# Reading a nanobody's interface with TFB5

The starting design is a nanobody against TFB5, a subunit of the general transcription and DNA repair factor IIH, from Heterotrichida.

Target sequence: MVKKSEGIFICCDEPIKQYLRYLDQNHKFIIRDLGEGQLFIRQDAIKSVKEWVEEYLDQQTFRKPESANNFTN

Starting design: QVQLVESGGGSVQAGGSLRLSCAASGNISSIKSVGWFRQAPGKEREGVAALDIGRGRTYYADSVKGRFTVSLDNAKNTVYLQMNSLKPEDTALYYCAAGVSSPYFIIFSDSDDSYWGQGTQVTVSA

Computed backbone of the complex, before any changes:
Amino acid sequence: MVKKSEGIFICCDEPIKQYLRYLDQNHKFIIRDLGEGQLFIRQDAIKSVKEWVEEYLDQQTFRKPESANNFTN
Amino acid sequence: QVQLVESGGGSVQAGGSLRLSCAASGNISSIKSVGWFRQAPGKEREGVAALDIGRGRTYYADSVKGRFTVSLDNAKNTVYLQMNSLKPEDTALYYCAAGVSSPYFIIFSDSDDSYWGQGTQVTVSA
């Protein structure tokens, strides 16, 4: 009854939230921005949000520092 | 099954403080995150504060940042919300929730593995 809602509350690190706000421009899934790392999103978007964040972070994981040098000899 | 029971609500004048408690029982080892929510009459429910237990990370709504603090007492299986510098606009029914944690974020929903308390009323008079 009082627990039924049309959305899902999520909390995440700020870079992830900014990425989600970028995606929201086209996908229109954020119902309310609640401030620091917090969003209220449409219930039907949670699967897509999980997939988008996984893809984004996997890309960040593949980015190694170019300044990593091998010390030979 | 997890059961959550809130307490500590009441009436206070603006500028005052209250501490809400949320006692957890049942299969509490499965709880990975906790949050506090509030709902005023005629308004939608909003998140107030959350704690990612595994990461030790806290989150606060902009409207309460710097005034409210969420904490956990593992020995008592109790989550607290310390509310300072209370304002009339903080008047609401306050709920605690146990949510789901993933590698990237915490989720609280009505339809999944989230659990919700019955709520405790906080009233702040001018």
């Amino acid at each position: 009854m009082v627990k039924k809602s049309e959305g899902i509350f999520i909390c995440c690190d700020e870079p992830i939230k900014q990425y989600l706000r970028y995606l929201d421009q086209n996908h229109k899934f954020i119902i309310r921005d609640l401030g620091e790392g917090q969003l209220f999103i449409r219930q039907d978007a949670i699967k897509s949000v999980k997939e988008w964040v996984e893809e984004y972070l996997d890309q960040q994981t593949f980015r190694k520092p170019e300044s990593a040098n091998n010390f030979t000899n | 099954q997890v059961q959550l029971v809130e307490s500590g609500g009441g009436s206070v004048q603006a500028g005052g403080s209250l501490r809400l408690s949320c006692a957890a029982s049942g299969n509490i080892s499965s709880i990975k995150s906790v949050g506090w929510f509030r709902q005023a009459p005629g308004k939608e429910r909003e998140g107030v504060a959350a704690l990612d237990i595994g990461r030790g990370r806290t989150y606060y709504a902009d409207s309460v940042k710097g005034r409210f603090t969420v904490s956990l007492d593992n020995a008592k299986n109790t989550v607290y919300l310390q509310m300072n510098s209370l304002k009339p606009e903080d008047t609401a029914l306050y709920y605690c929730a146990a949510g789901v944690s993933s590698p990237y974020f915490i989720i609280f929903s009505d339809s999944d593995d989230s659990y919700w308390g019955q709520g405790t009323q906080v009233t702040v008079s001018a």

Numbering runs sequentially along each chain, without an antibody scheme. All structures and binding outcomes here are computational estimates, and none has been measured.

The binder's CDR3 lies along a target strand, with Ile106 and Phe108 making backbone hydrogen bonds to target Cys11 and Phe9. Binder Tyr104, Phe105 and Ile107 reach the target's helices. In CDR2, Tyr59 packs against target Cys11, Gly37 and Gln38, and Arg57 forms a salt bridge with target Asp13. Framework residues add further contacts.

Each mutant carries substitutions in the binder and is compared with the baseline, the best design so far.

## Mutant 1

Q: Phe105 packs against target Cys12, Val49, Lys50 and Val53, and Ile106 against Cys11. If we make Phe105Val/Ile106Val, do we lose predicted affinity?

A: Yes, predicted affinity falls. Val105 reaches only target Val53, and Val106 keeps its backbone bond but loses its packing. Shrinking both side chains probably leaves hydrophobic surface uncovered.

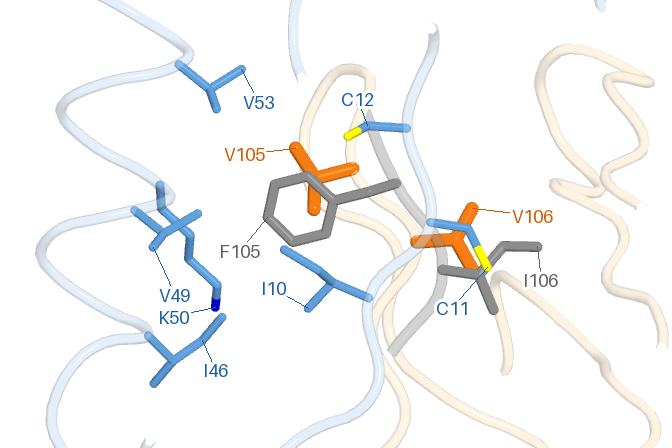
Phe105Val/Ile106Val near target Cys11, Cys12 and Val53, with old side chains gray, new ones orange and target residues blue. The close-ups each come from a single predicted structure, whose polar contacts are dashed; the text goes by what most predictions agree on, which may be fewer bonds.

## Mutant 2

Q: Tyr59 lies against target Cys11, Gly37 and Gln38, Tyr104 against Ile16, Val53, Glu54 and Leu57, and Phe108 against Phe9. Is Tyr59Phe/Tyr104Trp/Phe108Asp predicted to be a poorer binder than the baseline?

A: Yes, much poorer, and the model cannot place it reliably. A charged aspartate beside target Phe9 is a plausible cause, though the other substitutions may contribute.

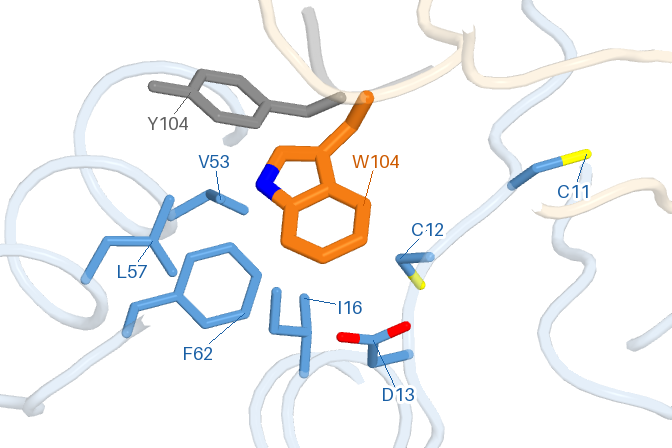
Tyr104Trp near target Ile16, Val53 and Leu57.

## Mutant 3

Q: Arg57 pairs with target Asp13, while Ile106 and Phe108 hold the target's strand. Should Arg57Asp/Ile106Tyr/Phe108Thr bind worse than the baseline in the model?

A: Yes, far worse, with no dependable placement. Aspartate could repel target Asp13, tyrosine could crowd the strand, and threonine offers Phe9 no ring. These effects cannot be separated.

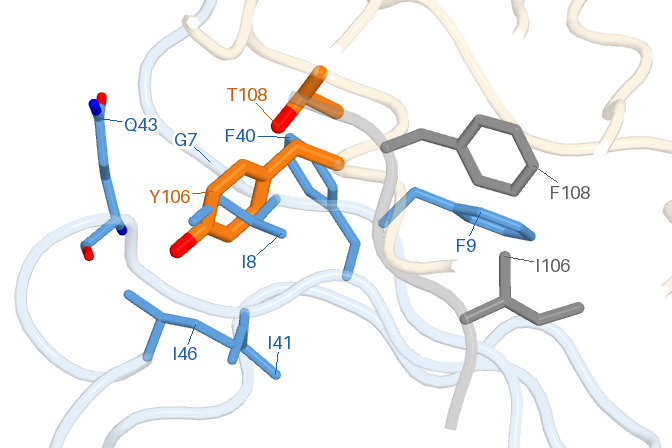
Ile106Tyr/Phe108Thr laid onto the baseline's pose, near target Ile8 and Phe9.

## Mutant 4

Q: Arg57, Phe108 and Ser109 contact target Asp13, Phe9 and Ile8, respectively. If Arg57Lys/Phe108His/Ser109Ala were made, would predicted binding suffer?

A: Yes, it would suffer badly, and the binder's position becomes uncertain. Lysine preserves the charge and alanine stays small, so suspicion falls on the more polar ring at 108.

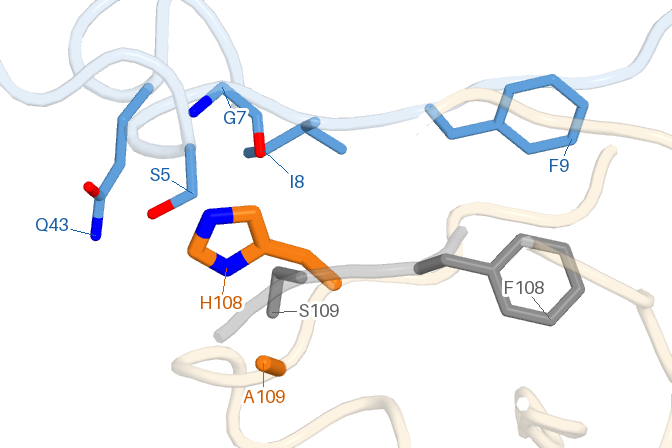
Phe108His/Ser109Ala beside target Ile8 and Phe9.

## Mutant 5

Q: Ser102 has no steady target contact, Phe105 sits between target Cys12 and the helix bearing Val53, and Ser109 touches target Ile8. If you tried Ser102Phe/Phe105Ile/Ser109Gly, what outcome would you anticipate?

A: A predicted improvement, so this becomes the baseline. Phe102 packs against target Lys50, Ile105 retains Cys12, and Gly109 only grazes Gly7 and Ile8. The new ring may make up for helix contacts lost at 105, since lysine's long hydrocarbon stem is a useful packing surface.

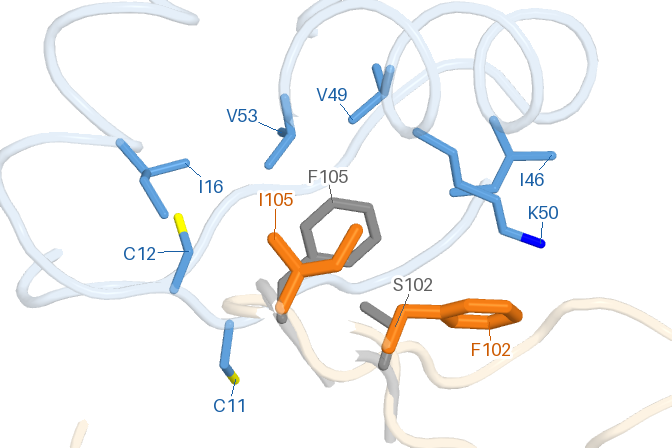
Ser102Phe/Phe105Ile near target Cys12, Lys50 and Val53.

## Mutant 6

Q: Ile28 and Ser33 in CDR1, and Ser114 in CDR3, make no steady target contact. Does Ile28Thr/Ser33Gly/Ser114Thr affect predicted binding?

A: It seems to: predicted binding weakens sharply. The new residues also stay off the target. Elsewhere, Ile106 loses its packing on target Cys11 while Phe102 and Phe108 gain contacts, which hardly explains such a drop.

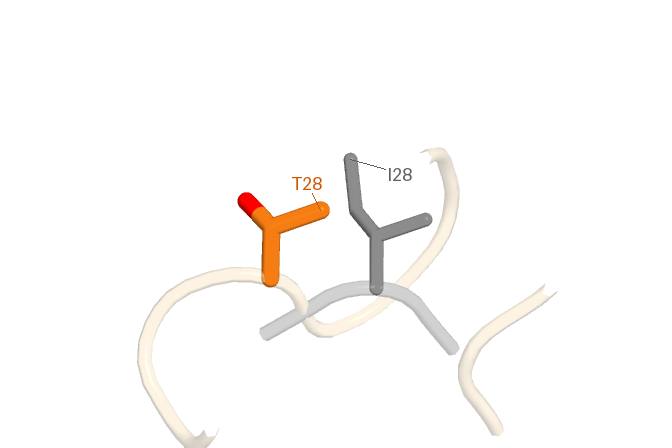
Ile28Thr, with no target residue close enough to draw.

## Mutant 7

Q: In this baseline, Arg55 and Tyr59 both bond to target Asp13, Tyr59 also covers Cys11, Cys12 and Gly37, and Phe108 bonds to Phe9's backbone. Does Arg55Lys/Tyr59Ile/Phe108Leu cost predicted affinity?

A: Yes, a great deal, and no trustworthy complex emerges. Two flat rings disappear together, and aliphatic replacements may fit these surfaces poorly.

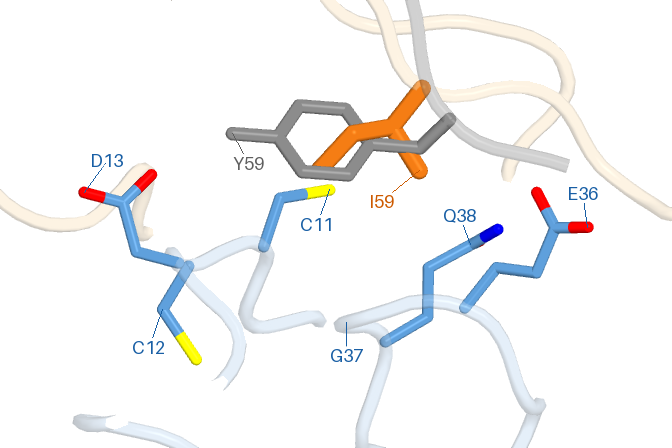
Tyr59Ile near target Cys11, Asp13 and Gly37.

## Mutant 8

Q: Ser33, Asp52 and Gly99 all lack steady target contacts. Is Ser33Gly/Asp52Ser/Gly99Asp predicted to be a poorer binder than the baseline?

A: No, a better one, and it is carried forward. None of the new residues engages the target, but the pose shifts. Phe102 gains target Val53, and framework Glu44 pairs with target Arg32, though it also nears the like-charged Glu6. The benefit may come indirectly through loop shape. Ser33Gly also appears in mutant 6, so it does not decide the outcome alone.

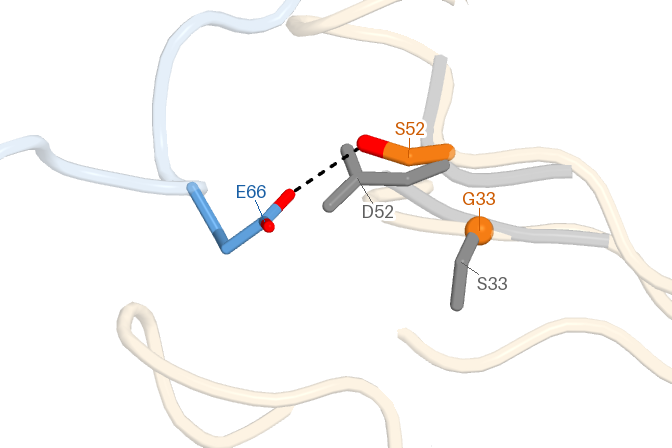
Ser33Gly/Asp52Ser near target Glu66, with the old binder laid onto the new pose.

## Mutant 9

Q: Arg55 forms a salt bridge with target Asp13, while Val34 and Pro103 have no steady target partner. Should we expect Val34Gly/Arg55Tyr/Pro103Asp to bind worse than the baseline?

A: Yes, far worse in the prediction. The pose moves, Tyr55 only brushes target Asp13, and the other two remain out of contact. Losing the charge pair probably hurts, and replacing valine and proline may loosen the loops.

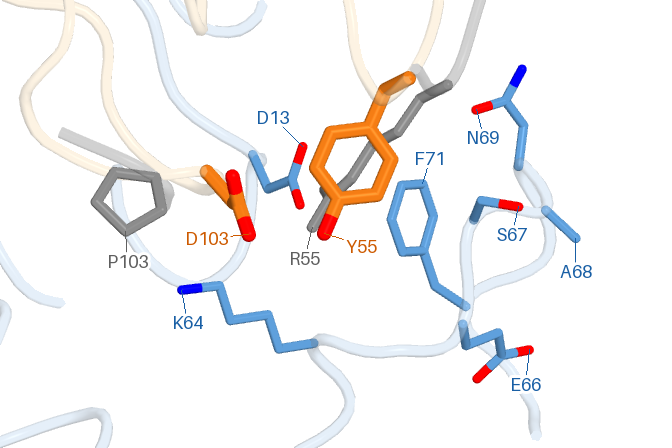
Arg55Tyr/Pro103Asp near target Asp13, Lys64 and Glu66.

## Mutant 10

Q: Neither Lys32 nor Asp112 steadily touches the target. If Lys32Tyr/Asp112Glu were made, would predicted binding suffer?

A: No, it would improve, giving a new baseline. Neither replacement makes a steady contact, so the contacts leave this gain unexplained.

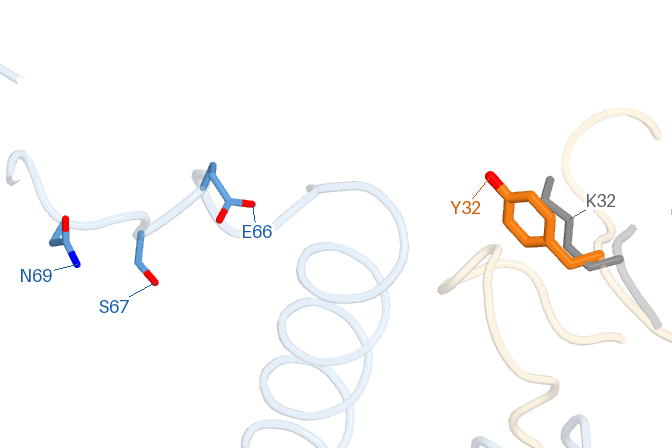
Lys32Tyr near target Glu66, Ser67 and Asn69.

## Mutant 11

Q: Arg57 pairs with target Asp13, Tyr59 covers target Cys11, Cys12, Gly37 and Gln38, and Ser114 has no steady contact. What would you anticipate from Arg57Ser/Tyr59Phe/Ser114Thr?

A: Better predicted binding, and all three substitutions are kept. Ser57 scarcely reaches target Asp13, Phe59 keeps the tyrosine's packing, and Thr114 stays clear. The pose shifts, Ile107 gains target Ile10, and Asp110 replaces Asp113 as the partner of target Lys50. Arg57 may be dispensable because Arg55 still pairs with target Asp13.

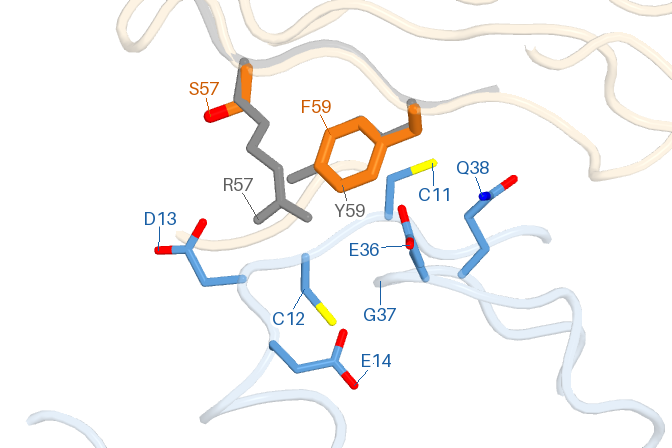
Arg57Ser/Tyr59Phe near target Cys11, Asp13 and Gln38.

## Mutant 12

Q: Arg55 pairs with target Asp13, Ile105 now packs against Ile10, Cys12, Ile16 and Val53, and Gly109 grazes Ile8. Does Arg55Asn/Ile105Leu/Gly109Trp affect predicted binding?

A: It seems to: predicted binding weakens. Asn55 loses the salt bridge and Leu105 loses target Ile16. Trp109 packs against target Ile8, Gln43 and Ile46, but Ile107 and Asp110 both let go of target Lys50. The added bulk apparently fails to repay those losses.

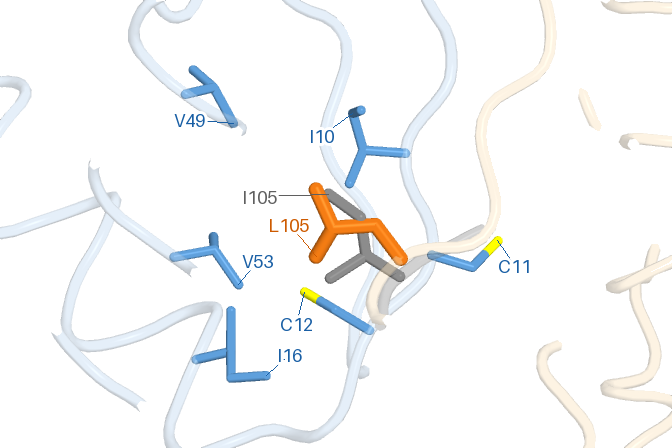
Ile105Leu among target Ile10, Cys12, Ile16 and Val53.

## Mutant 13

Q: Ser57 brushes target Asp13, Phe59 covers the patch around target Cys11 and Gly37, and Tyr104 rests on target Glu54 and Leu57. If we make Ser57Gly/Phe59Leu/Tyr104Leu, do we lose predicted affinity?

A: Yes, it falls steeply. Gly57 makes no steady contact, and Leu59 loses target Cys12 and Gln38, although Leu104 adds Val53. Tyr60's bond to target Gln38 and Asp110's salt bridge also disappear. The ring at 59 may help seat its neighbours.

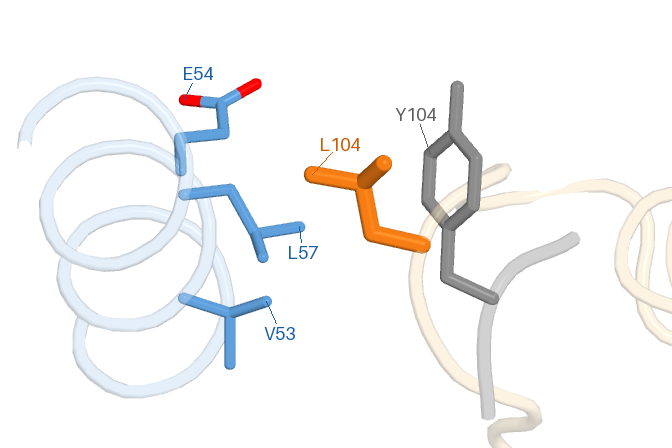
Tyr104Leu beside target Val53, Glu54 and Leu57.

## Mutant 14

Q: Gly109 grazes target Ile8, Asp110 pairs with target Lys50, and Asp113 lies just within reach of that lysine. Is Gly109Glu/Asp110Pro/Asp113Glu predicted to be a poorer binder than the baseline?

A: Yes, poorer. Glu109 packs against target Ile8, Pro110 skims Ile8 and Gln43, and Glu113 takes over the salt bridge. Ile105 loses target Ile10. Trading glycine away and adding proline may constrain CDR3 unfavourably.

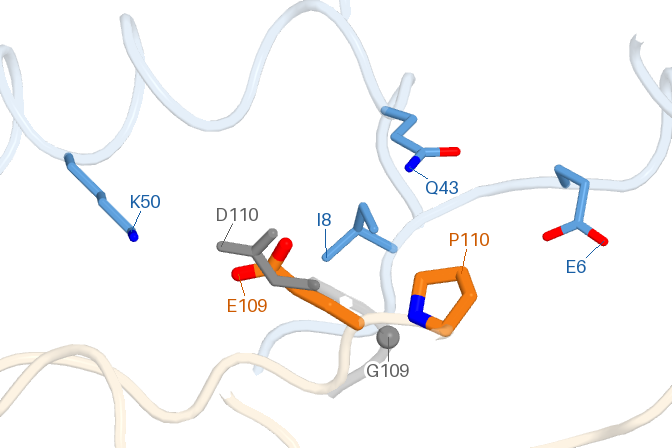
Gly109Glu/Asp110Pro near target Ile8, Gln43 and Lys50, with the old binder laid onto the new pose.

## Mutant 15

Q: Phe59 covers target Cys11, Cys12, Gly37 and Gln38, while Ile106 and Phe108 both bond to and pack against the target's strand. Should Phe59Tyr/Ile106Thr/Phe108Leu bind worse in the model?

A: Yes, much worse than the baseline. Tyr59 gains hydrogen bonds to target Asp13 but leaves Gly37 and Gln38. Thr106 and Leu108 keep their backbone bonds yet lose their packing, and Asp110's salt bridge breaks. Backbone pairing alone seems insufficient.

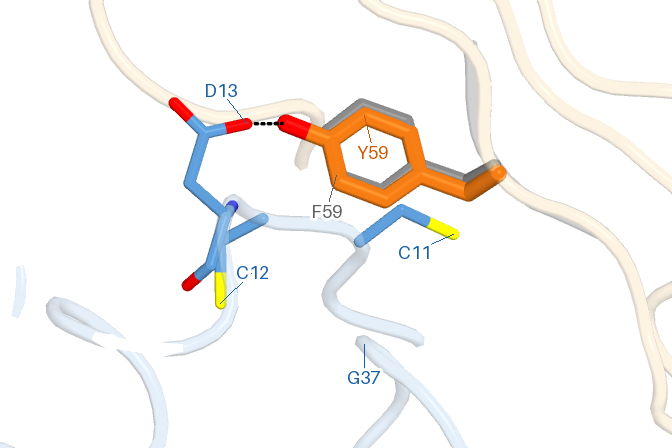
Phe59Tyr near target Cys11, Asp13 and Gly37, with the old binder laid onto the new pose.

## Mutant 16

Q: Phe59 sits by target Cys11 and Gly37, Phe102 on Lys50, Val53 and Glu54, and Phe108 on Phe9. If Phe59Trp/Phe102Gln/Phe108Val were made, would predicted binding suffer?

A: Yes, severely, and the model finds no convincing arrangement. Two packing rings are removed and another is enlarged, and any of these could be responsible.

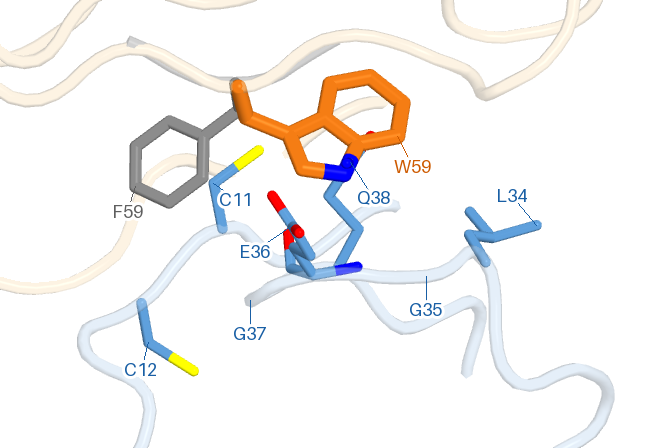
Phe59Trp laid onto the baseline's pose, near target Cys11, Gly37 and Gln38.

## Mutant 17

Q: Ile105 nestles among target Ile10, Cys12, Ile16 and Val53, Ile106 holds Cys11, and Asp110 pairs with Lys50. What would you anticipate from Ile105Tyr/Ile106Val/Asp110Tyr?

A: A large predicted decline, with no reliable pose. Tyrosine's hydroxyl may suit the hydrophobic site at 105 poorly, valine offers less packing, and Tyr110 cannot form a salt bridge.

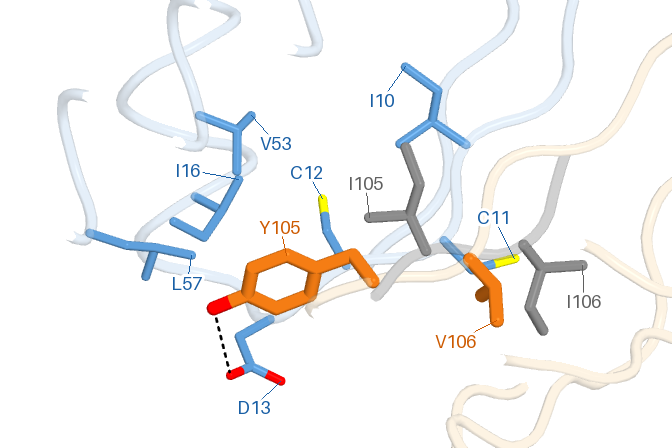
Ile105Tyr/Ile106Val near target Ile10, Cys11 and Val53.

## What the target wants

The best design is mutant 11, which also carries the substitutions of mutants 5, 8 and 10. It is predicted to bind far better than the start, with a confidently modelled interface.

Final design: QVQLVESGGGSVQAGGSLRLSCAASGNISSIYGVGWFRQAPGKEREGVAALSIGRGSTFYADSVKGRFTVSLDNAKNTVYLQMNSLKPEDTALYYCAADVSFPYIIIFGDSEDTYWGQGTQVTVSA

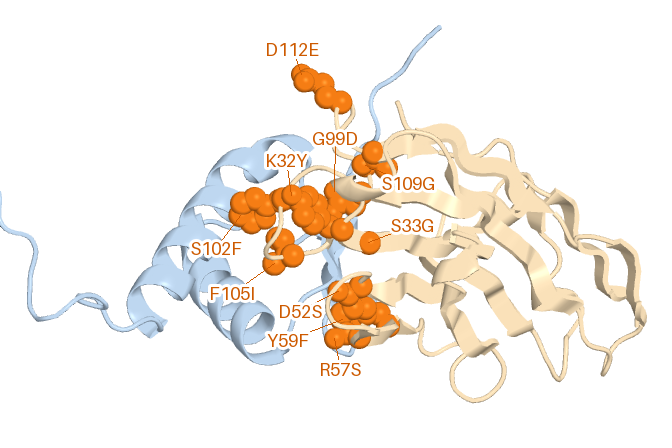
The final complex, with the target pale blue, the binder pale orange and side chains that differ from the start as orange spheres.

The predictions favor a CDR3 that pairs with the target's strand and covers it with hydrophobic side chains: Ile106 on target Cys11 and Phe108 on target Phe9. Every mutant replacing Phe108 fares far worse, although none changes it alone. Binder Ile105 and Ile107 pack between strand and helices, with aromatic Phe102 and Tyr104 along the target's Lys50 to Leu57 stretch and a small residue at 109.

In CDR2, they favor phenylalanine or tyrosine at 59 and arginine at 55, facing target Asp13, while Arg57 can be spared. An acidic binder residue meets target Lys50, and framework Phe37, Glu44, Tyr60 and Lys65 engage target Phe9, Arg32, Gln38 and Glu36, respectively.

The predictions argue against shrinking the side chains at 106 and 108 or making them polar, removing the ring at 59, or giving up Arg55. Positions away from the target also merit care, since changing them can move predicted binding in either direction.